The target is a DUF922 domain-containing protein from Flavobacteriaceae, or possibly one domain of it. Its binding site takes in an exposed β-strand, the strands beside it, a helix and a loop.

Target sequence: MKYTYILVVCFLISSFISEEEKIPWSEDYQLTWADFKSPRSNGSGFVASTSSGIAYSYSSFGDSNGNIEVNVKVTCNFYPNRSWYSKKDASDYILKHEQTHFDISELHARKFRKQIEETKFSDEMNSELETLFYKIDKERVDMQKKFDRESEHSKIPEKELEWENYIAQQLINYERWK

Starting 67-residue minibinder: MLREIPVSDELRALAERFGVSSIRAFEDVDSPRRTYVAYLERDDGTRLEIGFRDVDMLEVIRDHLAQ

Backbone model:
Amino acid sequence: MKYTYILVVCFLISSFISEEEKIPWSEDYQLTWADFKSPRSNGSGFVASTSSGIAYSYSSFGDSNGNIEVNVKVTCNFYPNRSWYSKKDASDYILKHEQTHFDISELHARKFRKQIEETKFSDEMNSELETLFYKIDKERVDMQKKFDRESEHSKIPEKELEWENYIAQQLINYERWK
Amino acid sequence: MLREIPVSDELRALAERFGVSSIRAFEDVDSPRRTYVAYLERDDGTRLEIGFRDVDMLEVIRDHLAQ
């Protein structure tokens, strides 16, 4: 009887696993501190941490006549359960810094969409997309790090404003791939 | 290298609503990230390949089948 119940419990537990909460980037939505839901502040000296990134999928449809239709979807997501803040130290100024991290991820989602549009994929499309993704994601991570380094994690207001304006302009330049 | 992974009853039921008679899902074990591919066959013999990264499998399959 124990083994039968163990098997049923494992099946039911697997059936209750839901998709992780995510917020897709949108021109009409700005993050709020309520979106930062991770219980772990870690006492690191940082006021907040944004977790965001790029996800993609593709489909390839072939008919019996050899016609192939390809569709690629790219999303930029913020992950509330991976993102945290210090309630004591949070401010609108710091929230804008975290929003800029999310905007940097969106910029690279647009760059990825542009490179996808400019690429002729072969029957090795899975591998080719992964290669493009790694290149773009490395660039995204590098820019995220540069932003924090130059602003000293929000400690240099002039650099904060410079980066905010730069990313806003870059999103405009990539508006076609929103 | 592709390793076959389970397809849930929920996903099979969703796929059947879109006329899919066969679905097999695989993980790319050589990828350092969550890269997957699914091969689907519709009742009319149409074959589909759906690949994805860092997206939930049920969401992805629904999105691509519903278009």

Every structure and every change in binding here is a computer prediction, not a measurement. Mutations are in the binder, and the residues they touch are the target's unless noted. Each mutant is built on the current lead, the best design so far.

In the binder's second helix, Asp63 grazes target Lys73, while His64 hydrogen-bonds to Ser57 and Ser59 and rests against Tyr58, Asn71 and Lys73. Would you keep Asp63→Tyr + His64→Ser? Cut it: predicted binding worsens, with no reliable placement on the target. Serine is probably too small to cover this patch, though the tyrosine may share the blame.

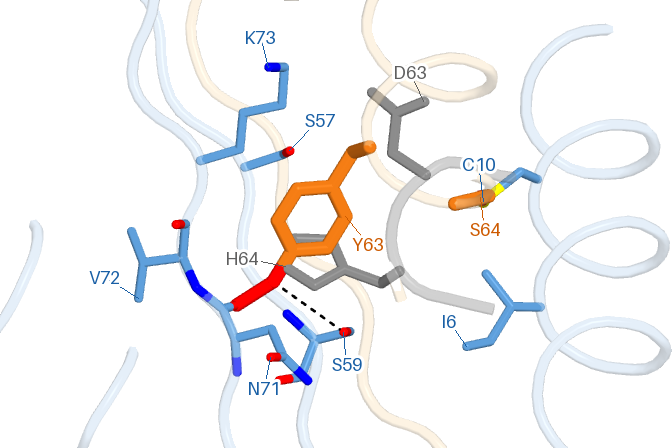
His64→Ser and Asp63→Tyr near target Ser57, Ser59, Asn71 and Lys73, with old side chains gray, new ones orange and target residues blue. Here and below, any dashes link polar atoms that lie close in one sampled model; only those that persist from model to model count as bonds in the text.

Loop residue Pro32 leans on target Tyr134, and helical Val60 on Ser57. Would Pro32→Asn + Val60→Ile be preferred over the current lead? No, the two are predicted to bind about equally. Both contacts fade, suggesting that neither carries much weight.

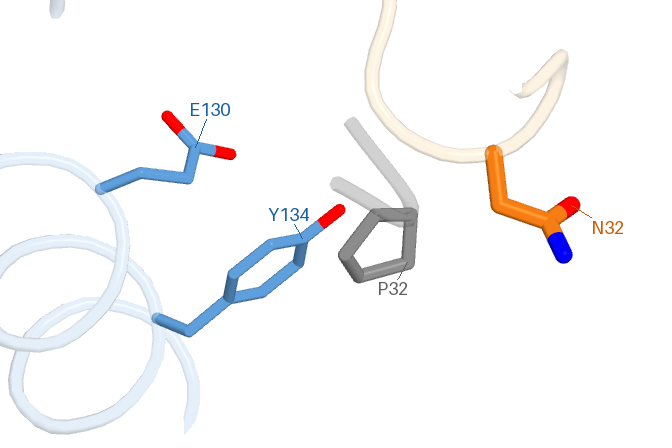
Pro32→Asn beside target Glu130 and Tyr134.

In the binder's loops, Ser31 brushes target Glu130 and Tyr134, and Asp54 sits against Ala55. Does Ser31→Asn + Asp54→Val hurt? Yes, modelled binding weakens and the pose becomes uncertain. Branched, nonpolar valine may suit this loop poorly, but the two mutations cannot be separated.

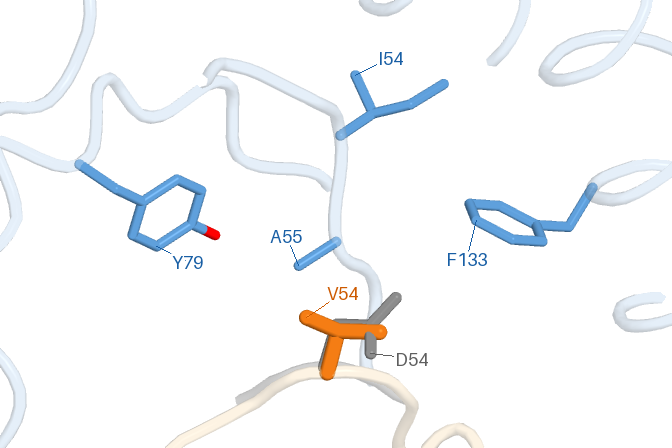
Asp54→Val near target Ile54, Ala55, Tyr79 and Phe133.

Pro32 touches target Tyr134, and Leu48, on the binder's fourth strand, just reaches Ser60 and Phe61. What is your call on Pro32→Glu + Leu48→Arg? Cut it: computed binding falls, and no convincing complex forms. Arginine may be unwelcome beside the phenylalanine, or glutamate near the acidic target helix.

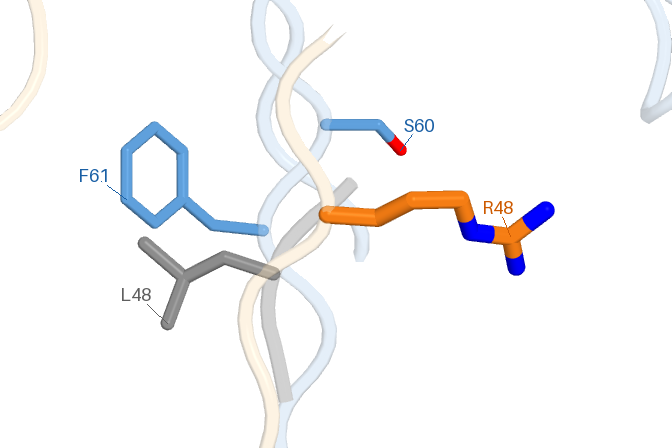
Leu48→Arg, overlaid on the earlier design's pose, beside target Ser60 and Phe61.

Asp54 meets target Ala55, and His64 covers the patch around Ser57, Ser59 and Lys73. Would Asp54→Asn + His64→Trp beat the current lead? Yes, it is predicted to bind far better and becomes the lead. Asn54 adds a hydrogen bond to the backbone of target Ile54. Trp64 gives up the bond to Ser59 but keeps the one to Ser57 and spans the same patch. The new backbone bond and the broader ring could both contribute.

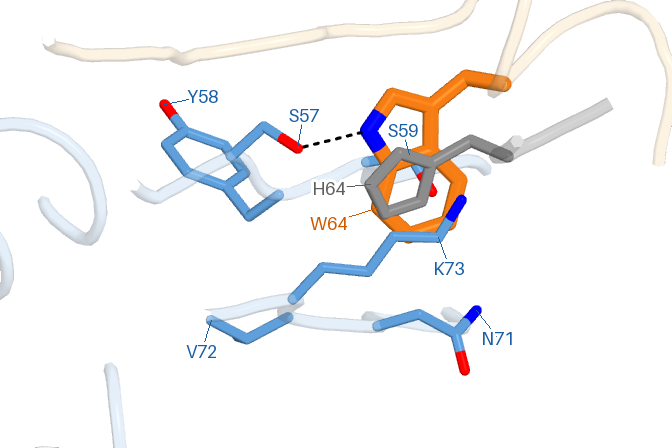
His64→Trp among target Ser57, Tyr58, Ser59, Asn71 and Lys73.

Glu10, in the first helix, has no lasting target contact. Glu49, on the fourth strand, lies against target Tyr58, hydrogen-bonds to it and pairs backbones with Ser60. Does Glu10→Ser + Glu49→Leu do harm? Yes, predicted binding drops sharply. Leucine retains the packing and backbone pairing, so the missing hydrogen bond to Tyr58 is the likeliest cause.

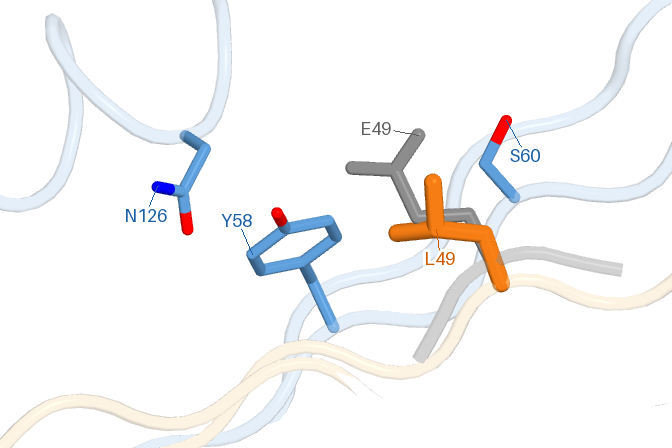
Glu49→Leu near target Tyr58, Ser60 and Asn126.

On that strand, Arg47 skims target Ser60, Phe61 and Gly62, and Leu48 now rests on Phe61. Is Arg47→Lys + Leu48→Val a keep, a cut or a toss-up? A toss-up: modelled binding is flat, and the lead stays. These conservative swaps preserve their local contacts, although binder Trp64 slips away from Ser57 and Tyr58.

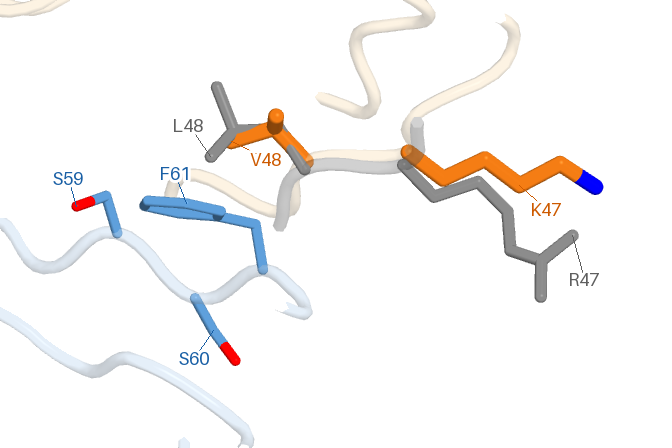
Arg47→Lys and Leu48→Val beside target Ser59, Ser60 and Phe61.

Helical Arg62 forms a salt bridge with target Glu19, and terminal Gln67 grazes Lys73. Would you prefer Arg62→Asn + Gln67→Arg to the current lead? Neither is predicted to bind better. The bridge goes and Arg67 lands near the like-charged Lys73, while binder Ser31 gains a hydrogen bond to Glu130. These charges may be too exposed to matter much.

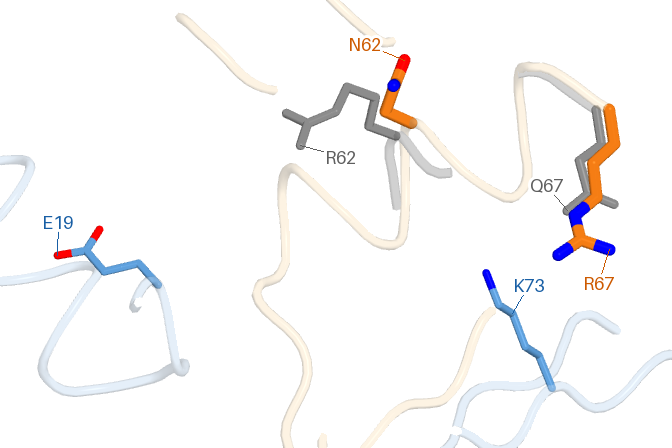
Gln67→Arg and Arg62→Asn with target Lys73 and Glu19.

Asn54 bonds to the backbone of target Ile54, and Arg62 pairs with Glu19. Does Asn54→Leu + Arg62→Asp hurt? Yes, computed binding is far worse, with no dependable pose. Leucine's side chain cannot hydrogen-bond, and aspartate may repel Glu19. Since losing Arg62 was just tolerated, the broken bridge is an unlikely explanation on its own.

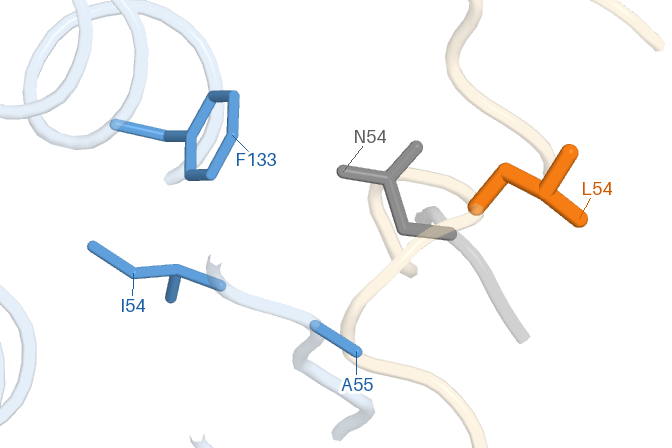
Asn54→Leu, overlaid on the earlier design's pose, near target Ile54, Ala55 and Phe133.

Asn54 holds target Ile54 and Ala55, while Trp64 covers Ser57 through Ser59, Asn71 and Lys73. Keep or cut Asn54→Gly + Trp64→His? Cut: predicted binding falls steeply, and the binder finds no settled position. Removing one side chain and shrinking the other probably loosens two anchors at once.

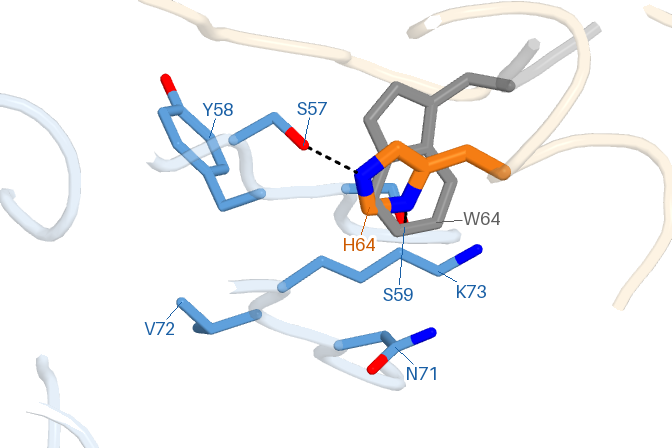
Trp64→His near target Ser57, Tyr58, Ser59, Asn71 and Lys73.

On the fourth strand, Gly51 pairs backbones with target Tyr58. Arg53 does so with Tyr56, and also lies along that ring and Phe133. Would Gly51→Val + Arg53→Thr outdo the current lead? No, the lead is expected to bind far better, and the mutant's pose is unresolved. Valine may crowd the paired strands, and threonine probably lacks arginine's reach.

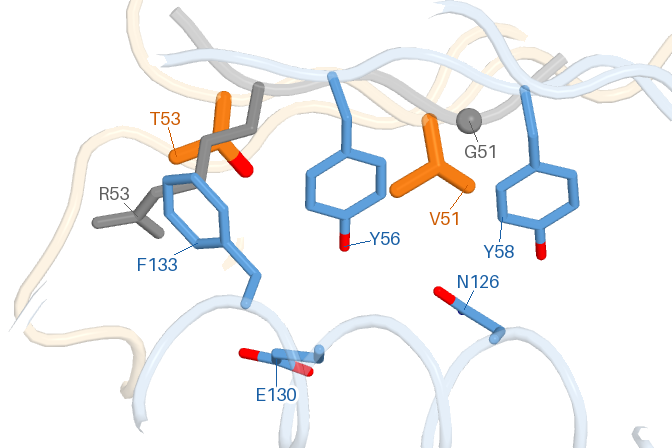
Arg53→Thr and Gly51→Val near target Tyr56, Tyr58, Glu130 and Phe133.

Tyr36, on the third strand, lightly touches target Asn126, and Trp64 reaches from Ser57 to Lys73. Does Tyr36→Ala + Trp64→His cost anything? Yes, modelled binding worsens. Ala36 loses touch with the target, and His64 bonds to both Ser57 and Ser59 but leaves Asn71 and Lys73. Coverage may count for more than an extra hydrogen bond, though losing the tyrosine could also unsettle the binder's fold.

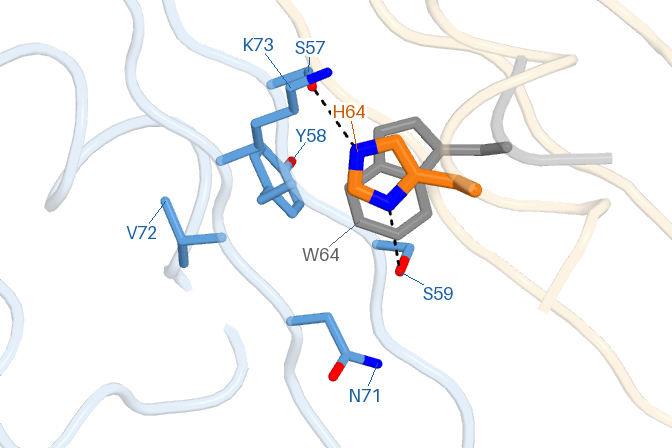
Trp64→His beside target Ser57, Ser59, Asn71 and Lys73.

Glu10 stays clear of the target, and Arg47 only skims Ser60 through Gly62. What is your verdict on Glu10→Phe + Arg47→Leu? Indifferent: predicted binding holds level, and the lead stands. Phe10 settles against the binder's own Ile13, and Leu47 keeps the same faint contacts, so position 47 seems not to need a charge.

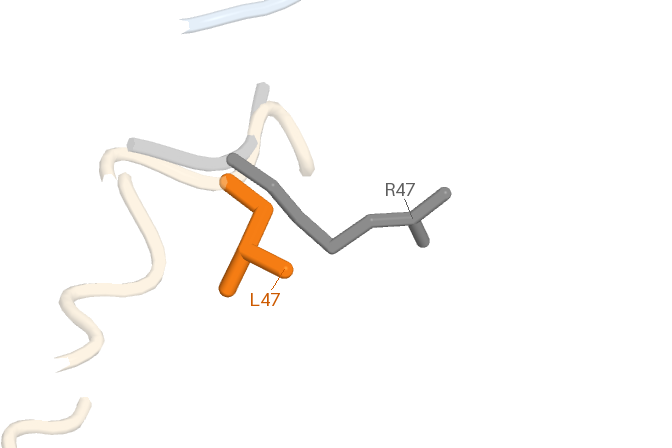
Arg47→Leu, with no target residue close enough to draw.

Helical Glu59 makes a salt bridge with target Lys22 but sits near the like-charged Glu19, and Gln67 brushes Lys73. Would Glu59→Arg + Gln67→Pro be the better binder? No, it is predicted to be much weaker. Arg59 bridges to Glu19 instead, and Pro67 loses contact. Lys22 may be the more valuable partner, or proline may disturb the end of the helix.

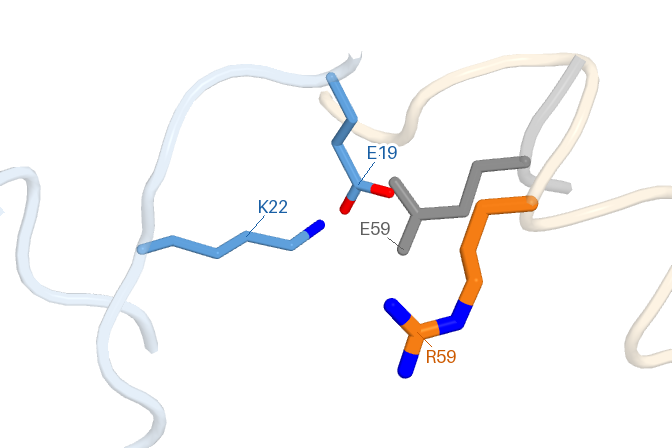
Glu59→Arg with target Glu19 and Lys22.

Gly51 pairs with the backbone of target Tyr58, and Glu59 bridges to Lys22. Does Gly51→Val + Glu59→Leu hurt? Yes, computed binding suffers badly, leaving no trustworthy pose. Both mutants with Val51 fare this way, which fits crowding, but leucine also forfeits the Lys22 bridge.

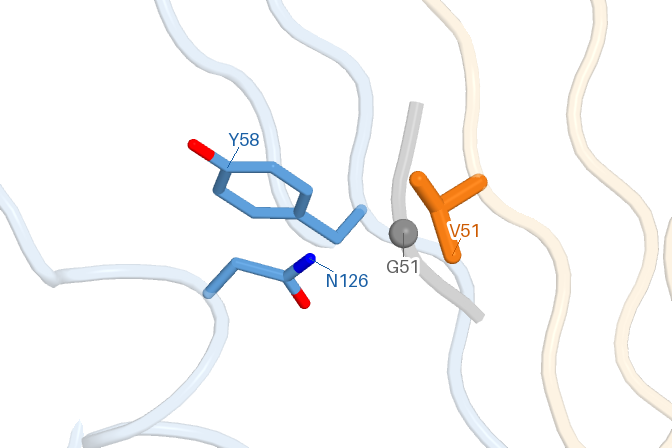
Gly51→Val near target Tyr58 and Asn126.

Thr35, on the third strand, grazes target Tyr56, Asn126 and Glu130, while Trp64 covers its patch around Ser57 and Lys73. Would you keep Thr35→Ile + Trp64→Arg? Cut it: predicted binding is far worse. Ile35 retains only a faint touch on Glu130. Arg64 hydrogen-bonds to Ser57, Ser59 and Asn71 but loses Lys73, again hinting that polar bonds cannot replace a broad ring.

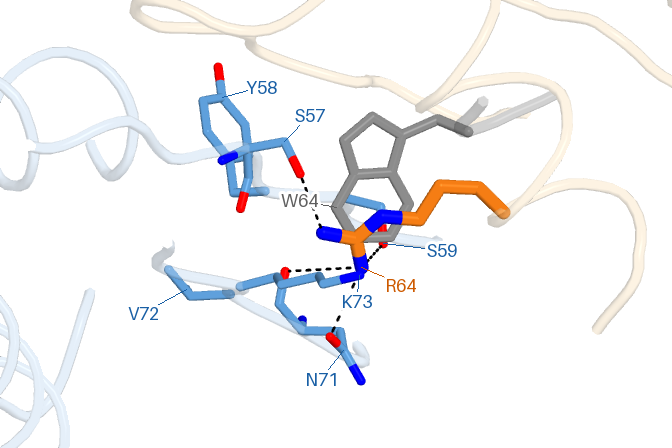
Trp64→Arg among target Ser57, Ser59, Asn71 and Lys73.

Glu49 packs and hydrogen-bonds with target Tyr58, and loop residue Val55 just reaches Lys22 and Tyr56. Would Glu49→Asp + Val55→Pro be preferred? No, the current lead is modelled to bind far better. Aspartate keeps the backbone pairing with Ser60 but loses Tyr58, presumably because it is too short. Pro55 makes no lasting contact and may distort the loop, since binder Arg53 and Asn54 lose their bonds to the target backbone.

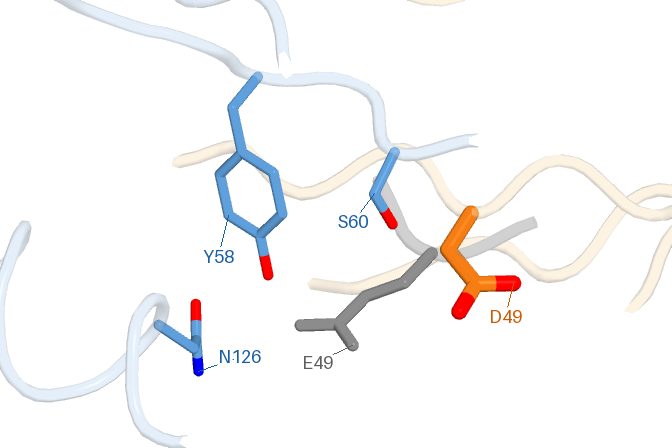
Glu49→Asp near target Tyr58, Ser60 and Asn126.

Val37, on the third strand, makes glancing contact with target Tyr58 and Asn126, and Leu48 rests on Phe61. Does Val37→Ile + Leu48→Ile hurt? No, it improves predicted binding and becomes the lead. Ile37 now presses against Asn126, while Ile48 stays with Phe61. The extra carbon at 37 may fill a gap, and isoleucine suits a strand, so either mutation could be responsible.

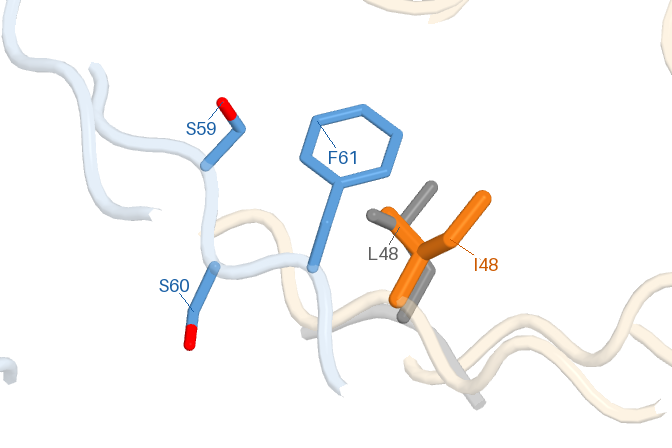
Leu48→Ile beside target Ser59, Ser60 and Phe61.

This mutant is the best overall, carrying Val37→Ile + Leu48→Ile + Asp54→Asn + His64→Trp. It has a confidently modelled interface and is predicted to bind far better than the start.

Final sequence: MLREIPVSDELRALAERFGVSSIRAFEDVDSPRRTYIAYLERDDGTRIEIGFRNVDMLEVIRDWLAQ

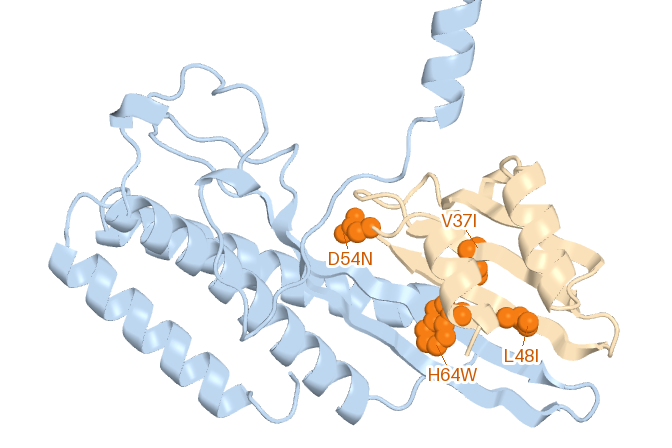
The final complex, with the target pale blue, the binder pale orange and side chains that differ from the start as orange spheres.

Because mutations came in pairs, each position's role is an inference. The predictions favor a binder strand whose residues 47, 49, 51 and 53 pair backbones with target Gly62, Ser60, Tyr58 and Tyr56. Along it, they favor a glutamate at 49 long enough to hydrogen-bond to Tyr58, glycine at 51, and arginine at 53 lying across Tyr56 and Phe133. Around it, they favor asparagine at 54 for the backbone of target Ile54, tryptophan at 64 over the patch from Ser57 to Lys73, glutamate at 59 facing Lys22, and isoleucines at 37 and 48 against Asn126 and Phe61.

The side chains at binder positions 10 and 47 appear forgiving. The predictions argue against shortening 49 or making it nonpolar, adding bulk at 51, putting a nonpolar residue or glycine at 54, placing proline at 55, removing the negative charge at 59, and trading the large ring at 64 for a smaller or charged side chain.